Scientist: The target is an HTH hxlR-type domain-containing protein.

Target sequence: MPVRINLPDACGLGLALSVIGGRWKAVILWELHERPLRFGELRRRLQGISEKVLYEQLREMGRDGVVRREVFEEAVLRVEYSLTPAGTALNDAAHVLAQWGLVHARREGLPVAAE

Starting minibinder: SRAEAARELAAFLRVVRRNLPGPAYEEAAADFIFLFERMPLERARAANRRLRAAIRGAERLSRRELRRRLRRLAEELGREIGFEGNFSSDLDAD

A model of the two together, with the target as the first chain:
Amino acid sequence: MPVRINLPDACGLGLALSVIGGRWKAVILWELHERPLRFGELRRRLQGISEKVLYEQLREMGRDGVVRREVFEEAVLRVEYSLTPAGTALNDAAHVLAQWGLVHARREGLPVAAE
Amino acid sequence: SRAEAARELAAFLRVVRRNLPGPAYEEAAADFIFLFERMPLERARAANRRLRAAIRGAERLSRRELRRRLRRLAEELGREIGFEGNFSSDLDAD
Repeated sequence: MPVRINLPDACGLGLALSVIGGRWKAVILWELHERPLRFGELRRRLQGISEKVLYEQLREMGRDGVVRREVFEEAVLRVEYSLTPAGTALNDAAHVLAQWGLVHARREGLPVAAE
Repeated sequence: SRAEAARELAAFLRVVRRNLPGPAYEEAAADFIFLFERMPLERARAANRRLRAAIRGAERLSRRELRRRLRRLAEELGREIGFEGNFSSDLDAD
């Protein structure tokens, strides 16, 4: 058999999944896509997440360049979280995956989250 | 008042910015603002006294030492209000 070049984990899909993988990061992208949010606002939208986990998720997403954390010092000291352009693009891709997931769940008779 | 406590925090952050510019400042500022927003007024006032003491002589500290000092203080304040998350500036300290 010919020697195969090892294809590293750096394929495009693997790279994207390394950024949004886990329970919360895709949901965080979705919650930030319309407007910047303060930490408390974001946490209230993410039922069940601890403050520790959310703070750590946001820091990781900042290191990955998909979430921007901005400090405002003029009128009221505050921190706001928002998507970068890369984060917006990643959210769009994640939405396409979510649509596939809904079709898959219907086909397989899997439960879909109720409103 | 909470407005007075916020002005004291802002004054502290201005000293930090002068001695720890760029991304390191942004990380530290975000951490202290996050903590301040979660404190009752009495704790915020006590925290401000500790913040002011922590930066006394900051111009004589290296960036690395100032960053370490600020991180420790943020971690201490976080524990006092029941927050268990990690506070790191540019360092990879999880």

All structures and binding effects here are computed predictions, not measurements.

What does E84Q do in the binder?

Colleague: Computed binding is essentially unchanged. Glu84 sits in a loop and only grazes the target's Lys52, as does glutamine, so the charge seems to matter little. The starting design remains the parent.

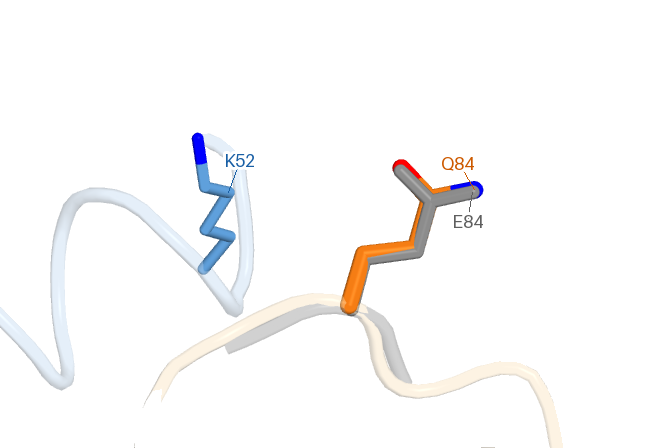
E84Q beside target Lys52, with the old side chain gray, the new one orange and target residues blue. The close-ups each come from a single predicted structure, whose polar contacts are dashed; the description keeps to bonds found in a majority of the models.

Scientist: And E84P, at the same position?

Colleague: This variant is predicted to bind more tightly and becomes the parent. Pro84 makes a backbone hydrogen bond to the target's Arg59, binder Gly85 makes one to target Tyr55, and binder Phe87 settles against target Leu58 and Arg59. Some helix 2 contacts are lost, including binder Asp31's hydrogen bond to Tyr55. Proline restricts the backbone, so it may hold the loop in a shape that suits this target helix.

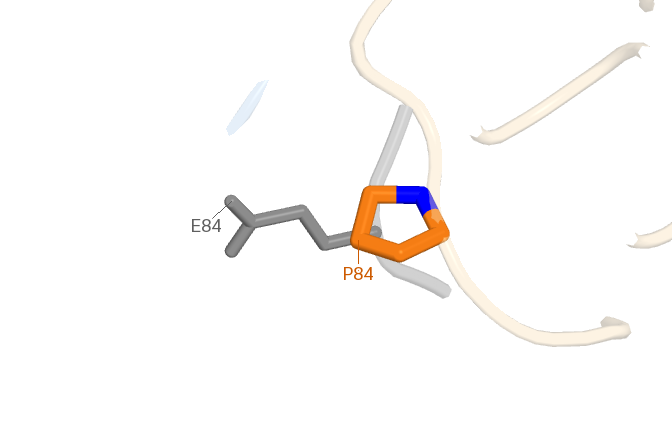
E84P, with the old binder laid onto the new pose and no target residue close enough to draw.

Scientist: What about R38Y, in helix 2?

Colleague: Computed binding goes down sharply. The binder's Arg38 lies against target Phe39, whereas tyrosine touches and hydrogen-bonds to target Glu51. The pose shifts, and the loop loses its new contacts through Gly85 and Phe87. A flexible, positive side chain probably suits a spot beside a glutamate better than a rigid ring does.

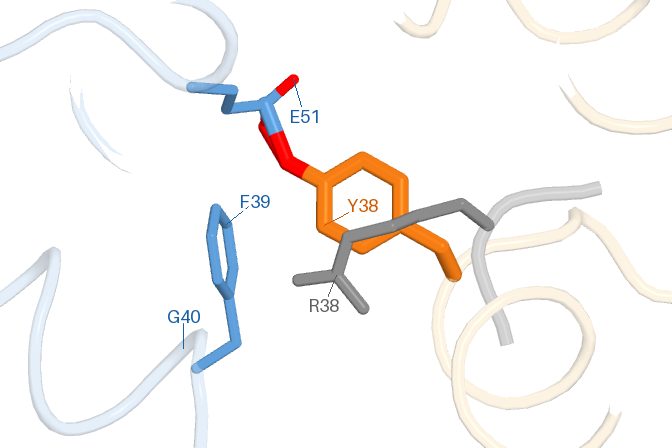
R38Y with target Phe39, Gly40 and Glu51.

Scientist: How does F34Y fare?

Colleague: It underperforms in silico by a wide margin. Either ring in this helix 2 position contacts the target's Phe39 and Tyr55, but with tyrosine the pose moves. Despite gains elsewhere, binder Ile33 leaves target Arg78 and binder Arg38 leaves Phe39. The aromatic patch may have no comfortable place for an added hydroxyl.

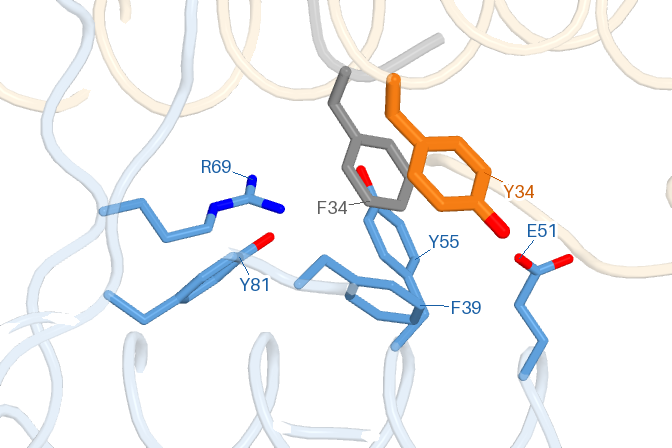
F34Y with target Phe39, Glu51, Tyr55, Arg69 and Tyr81.

Scientist: Next door, what happens with I33F?

Colleague: The variant is predicted to bind far more weakly. Ile33 nestles against the target's Leu77, Arg78 and Val79. With phenylalanine, the complex cannot be modelled reliably, so there are no new contacts to interpret. The ring may simply be too bulky for the space.

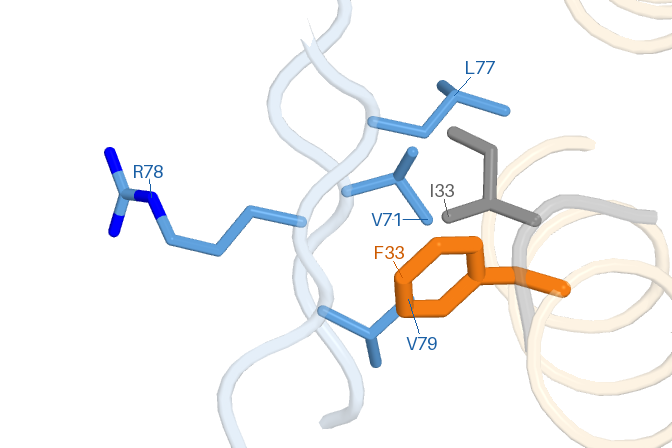
I33F with target Val71, Leu77, Arg78 and Val79.

Scientist: What is the effect of Y25A?

Colleague: Computed binding goes down. Tyr25, in helix 2, rests against Glu73 in a target loop and hydrogen-bonds to it, while alanine keeps no stable contact. The binder's Gly85 also loses target Tyr55, and Phe87 trades target Leu58 and Arg59 for Tyr55. That suggests Tyr25 helps position the whole binder.

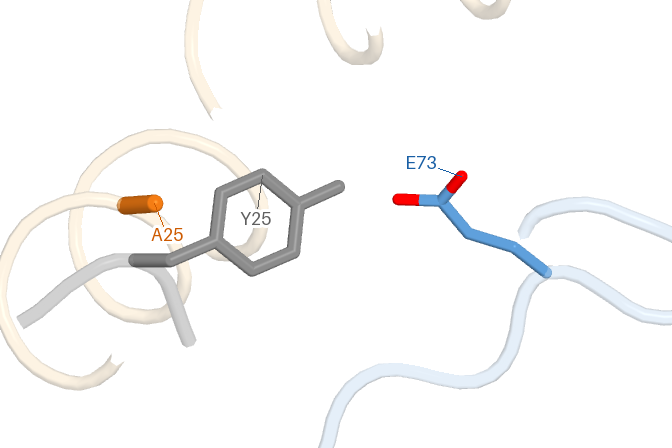
Y25A with target Glu73.

Scientist: And A30Q, also in helix 2?

Colleague: It is predicted to bind more weakly. Ala30 touches the target's Arg69. Glutamine reaches further, contacting target Tyr55 and hydrogen-bonding to Arg69 and Tyr81. But the pose shifts, and binder Arg17 and Tyr25 both let go of target Glu73, although binder Arg14 pairs with it instead. The new bonds apparently fail to repay the cost of accommodating a longer side chain.

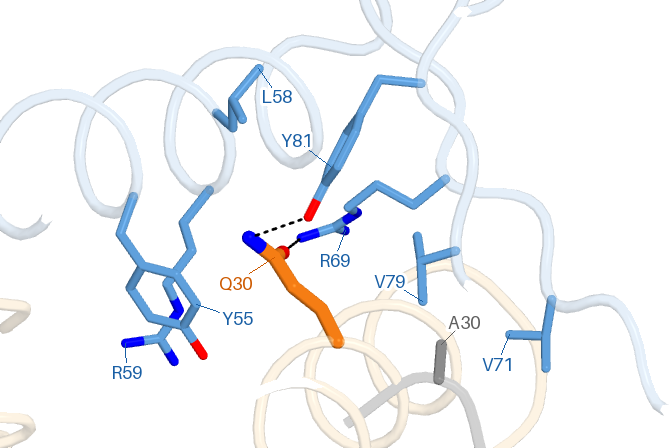
A30Q with target residues including Tyr55, Arg69 and Tyr81.

Scientist: What does E26Q do?

Colleague: It outperforms the parent in silico and is carried forward alongside E84P. Both glutamate and glutamine at this helix 2 position only brush the target's Val71, so the direct contact does not explain the gain. Elsewhere, binder Ala30 regains target Val79, and binder Arg38 forms a salt bridge with target Glu51. Removing a charge beside a hydrophobic residue might help the helix settle.

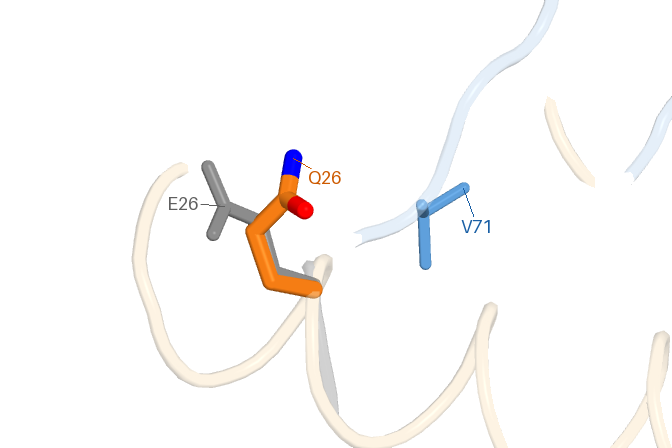
E26Q with target Val71.

Scientist: What if P84E restores the original loop residue?

Colleague: Computed binding drops steeply. In this parent, Pro84 only lightly contacts the target's Tyr55 and Arg59, and glutamate again just grazes Lys52. Yet binder Gly85 loses its hydrogen bond to Tyr55, Phe87 leaves target Leu58, and Glu27 loses its salt bridge to target Arg69. This supports the idea that proline works by shaping the loop.

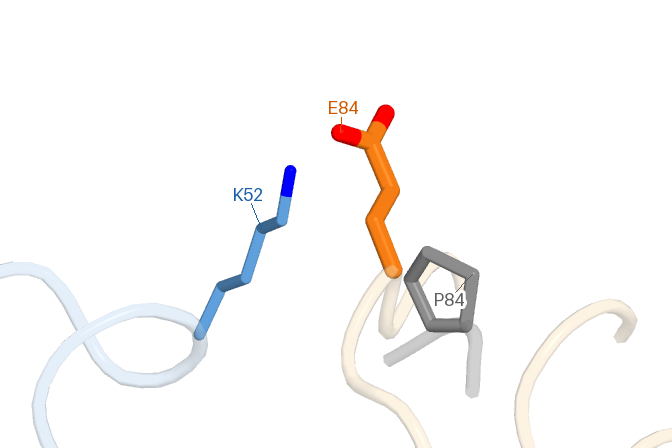
P84E with target Lys52, the old binder laid onto the new pose.

Scientist: How about S89D, in helix 5?

Colleague: The variant performs about the same in silico, so the parent stays. Ser89 has no lasting contact, while aspartate forms a salt bridge with the target's Arg59. An exposed ion pair competes with water, which may be why it adds so little.

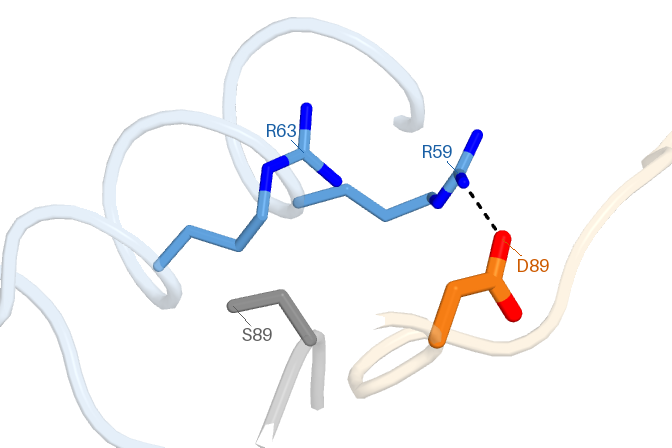
S89D with target Arg59 and Arg63.

Scientist: Back at position 30, what does A30G give?

Colleague: There is no appreciable change in computed binding, and the parent keeps alanine. Its methyl group meets the target's Arg69 and Val79, whereas glycine only skims those residues and Val71. Binder Gln26 and Ile33 gain contact with Val71, perhaps offsetting losses such as binder Glu27's salt bridge to Arg69. Smallness may matter more here than the methyl itself.

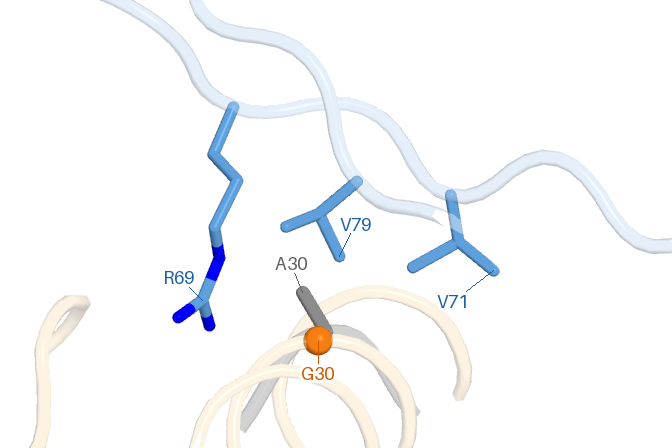
A30G with target Arg69, Val71 and Val79.

Scientist: And G82R, in the binder's loop?

Colleague: Much weaker binding is predicted. Gly82 lies just within reach of the target's Lys52, and arginine finds no steady partner. Further along the loop, Gly85 loses target Tyr55 and Phe87 loses target Leu58 and Arg59. Glycine may allow a backbone turn that arginine disfavors, and a positive charge near Lys52 could also be unwelcome.

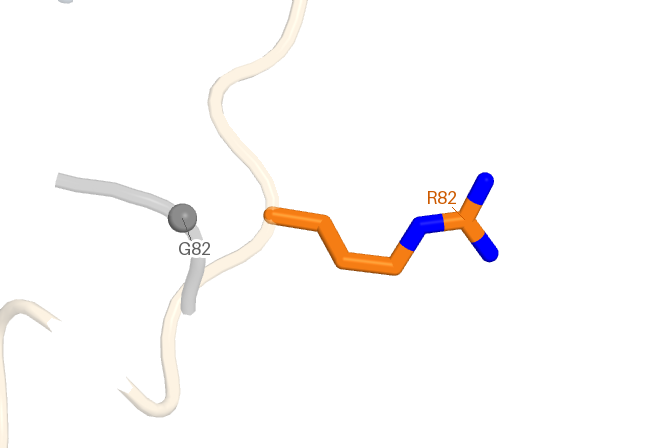
G82R, with the old binder laid onto the new pose and no target residue close enough to draw.

Scientist: What happens with N86S, in the same loop?

Colleague: Computed binding holds level, and the substitution is not kept. Asparagine and serine both hydrogen-bond to the target's Arg59 through their backbone, which probably explains why the side chain can change.

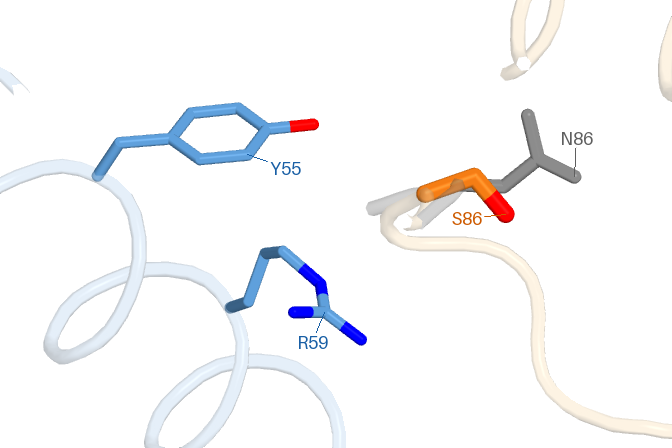
N86S with target Tyr55 and Arg59.

Scientist: How does Y25R compare with the parent?

Colleague: It underperforms badly in silico. Although its charge could complement the target's Glu73, arginine makes no stable contact, so tyrosine's hydrogen bond and ring contact there go unreplaced. Binder Ala30 also leaves target Val79, and the loop contacts of Gly85 and Phe87 are disturbed again. Together with the alanine variant, this suggests the site needs tyrosine's shape and hydroxyl, for which opposite charge is no substitute.

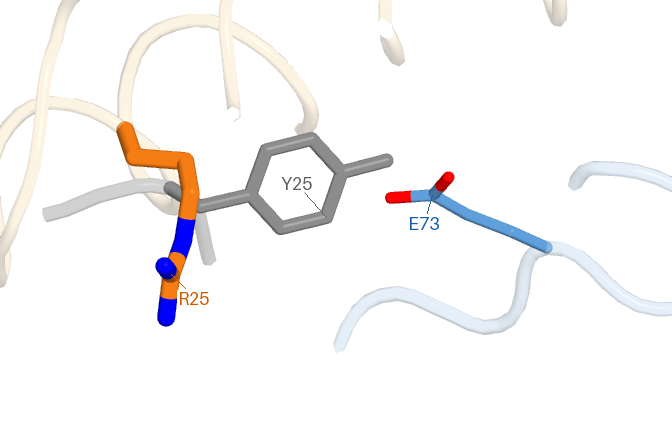
Y25R with target Glu73.

Scientist: What about F83E, in the loop?

Colleague: Computed binding goes down a long way. Phe83 lies against the target's Glu51 and Tyr55, while glutamate holds on to neither. The pose shifts, breaking salt bridges from binder Glu27 to target Arg69 and from binder Glu37 to target Arg38. The substitution removes a hydrophobic surface and may also bring repulsion from Glu51.

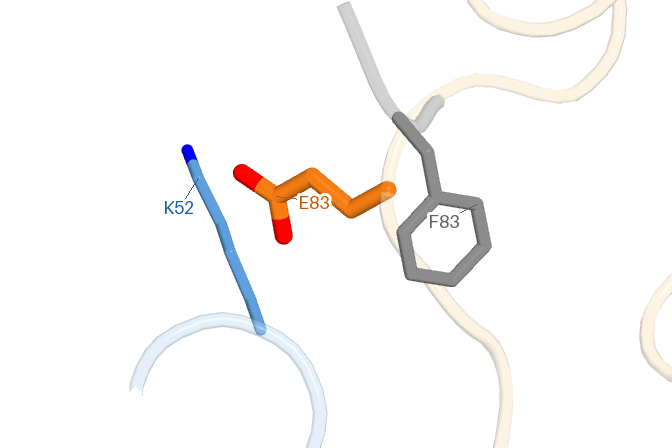
F83E with target Lys52, the old binder laid onto the new pose.

Scientist: And A30Y?

Colleague: That variant is predicted to bind much more weakly. Tyrosine keeps alanine's contacts with the target's Arg69 and Val79, and adds contact and a hydrogen bond with Tyr81. However, binder Gly85 loses target Tyr55, and Phe87 slips from target Leu58 and Arg59 onto Tyr55. As with glutamine, a larger residue seems to gain local contacts at the expense of the wider fit.

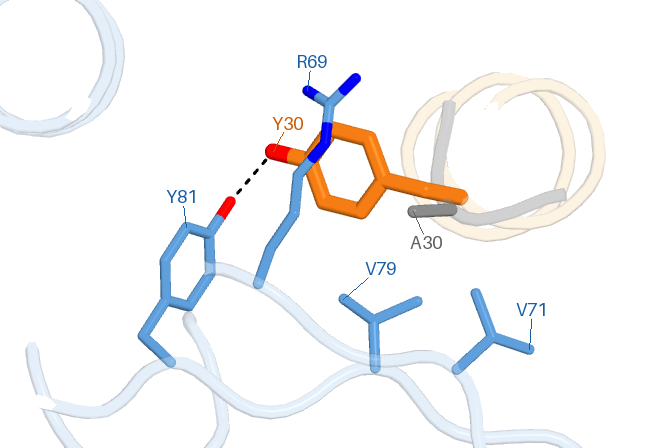
A30Y with target Arg69, Val71, Val79 and Tyr81.

Scientist: Which design comes out best overall?

Colleague: The one carrying E26Q/E84P. It is predicted to bind far more tightly than the starting design, and its interface is modelled with confidence.

Final sequence: SRAEAARELAAFLRVVRRNLPGPAYQEAAADFIFLFERMPLERARAANRRLRAAIRGAERLSRRELRRRLRRLAEELGREIGFPGNFSSDLDAD

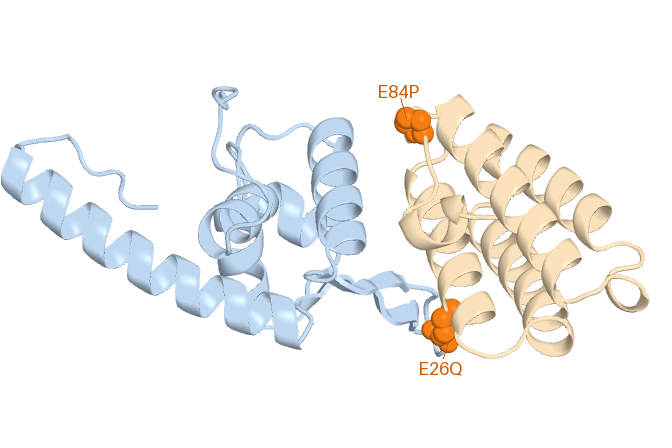
The final complex, with the target pale blue, the binder pale orange and the side chains changed by E26Q/E84P as orange spheres.

Scientist: So what does this target want from a binder?

Colleague: The predictions favor a closely fitted helix 2 with hydrophobic side chains of the right size: Ile33 against target Leu77, Arg78 and Val79, Phe34 against target Phe39 and Tyr55, and alanine or glycine at position 30. Around them, they favor Tyr25 bonded to target Glu73, the binder's Arg38 paired with target Glu51, and neutral glutamine at position 26. Binder Leu9 and Leu13 also cover target Leu77, while binder Arg17, Glu27, Asp31 and Glu37 supply salt bridges, though none of these is tested by substitution.

In the binder's loop, the predictions favor Gly82, an aromatic Phe83 and Pro84. This arrangement appears to let the backbone of Gly85 and Asn86 hydrogen-bond to target Tyr55 and Arg59, and to seat Phe87 among target Leu58, Arg59, Gly62, Arg69 and Tyr81. Positions 86 and 89 tolerate the small polar replacements tried.

They disfavor extra bulk at binder positions 30 and 33, a hydroxyl on Phe34, replacing Tyr25 or Arg38, and the charged substitutions tried at 82 and 83. A new hydrogen bond or salt bridge does not by itself improve computed binding, especially when it unseats the helix or the loop.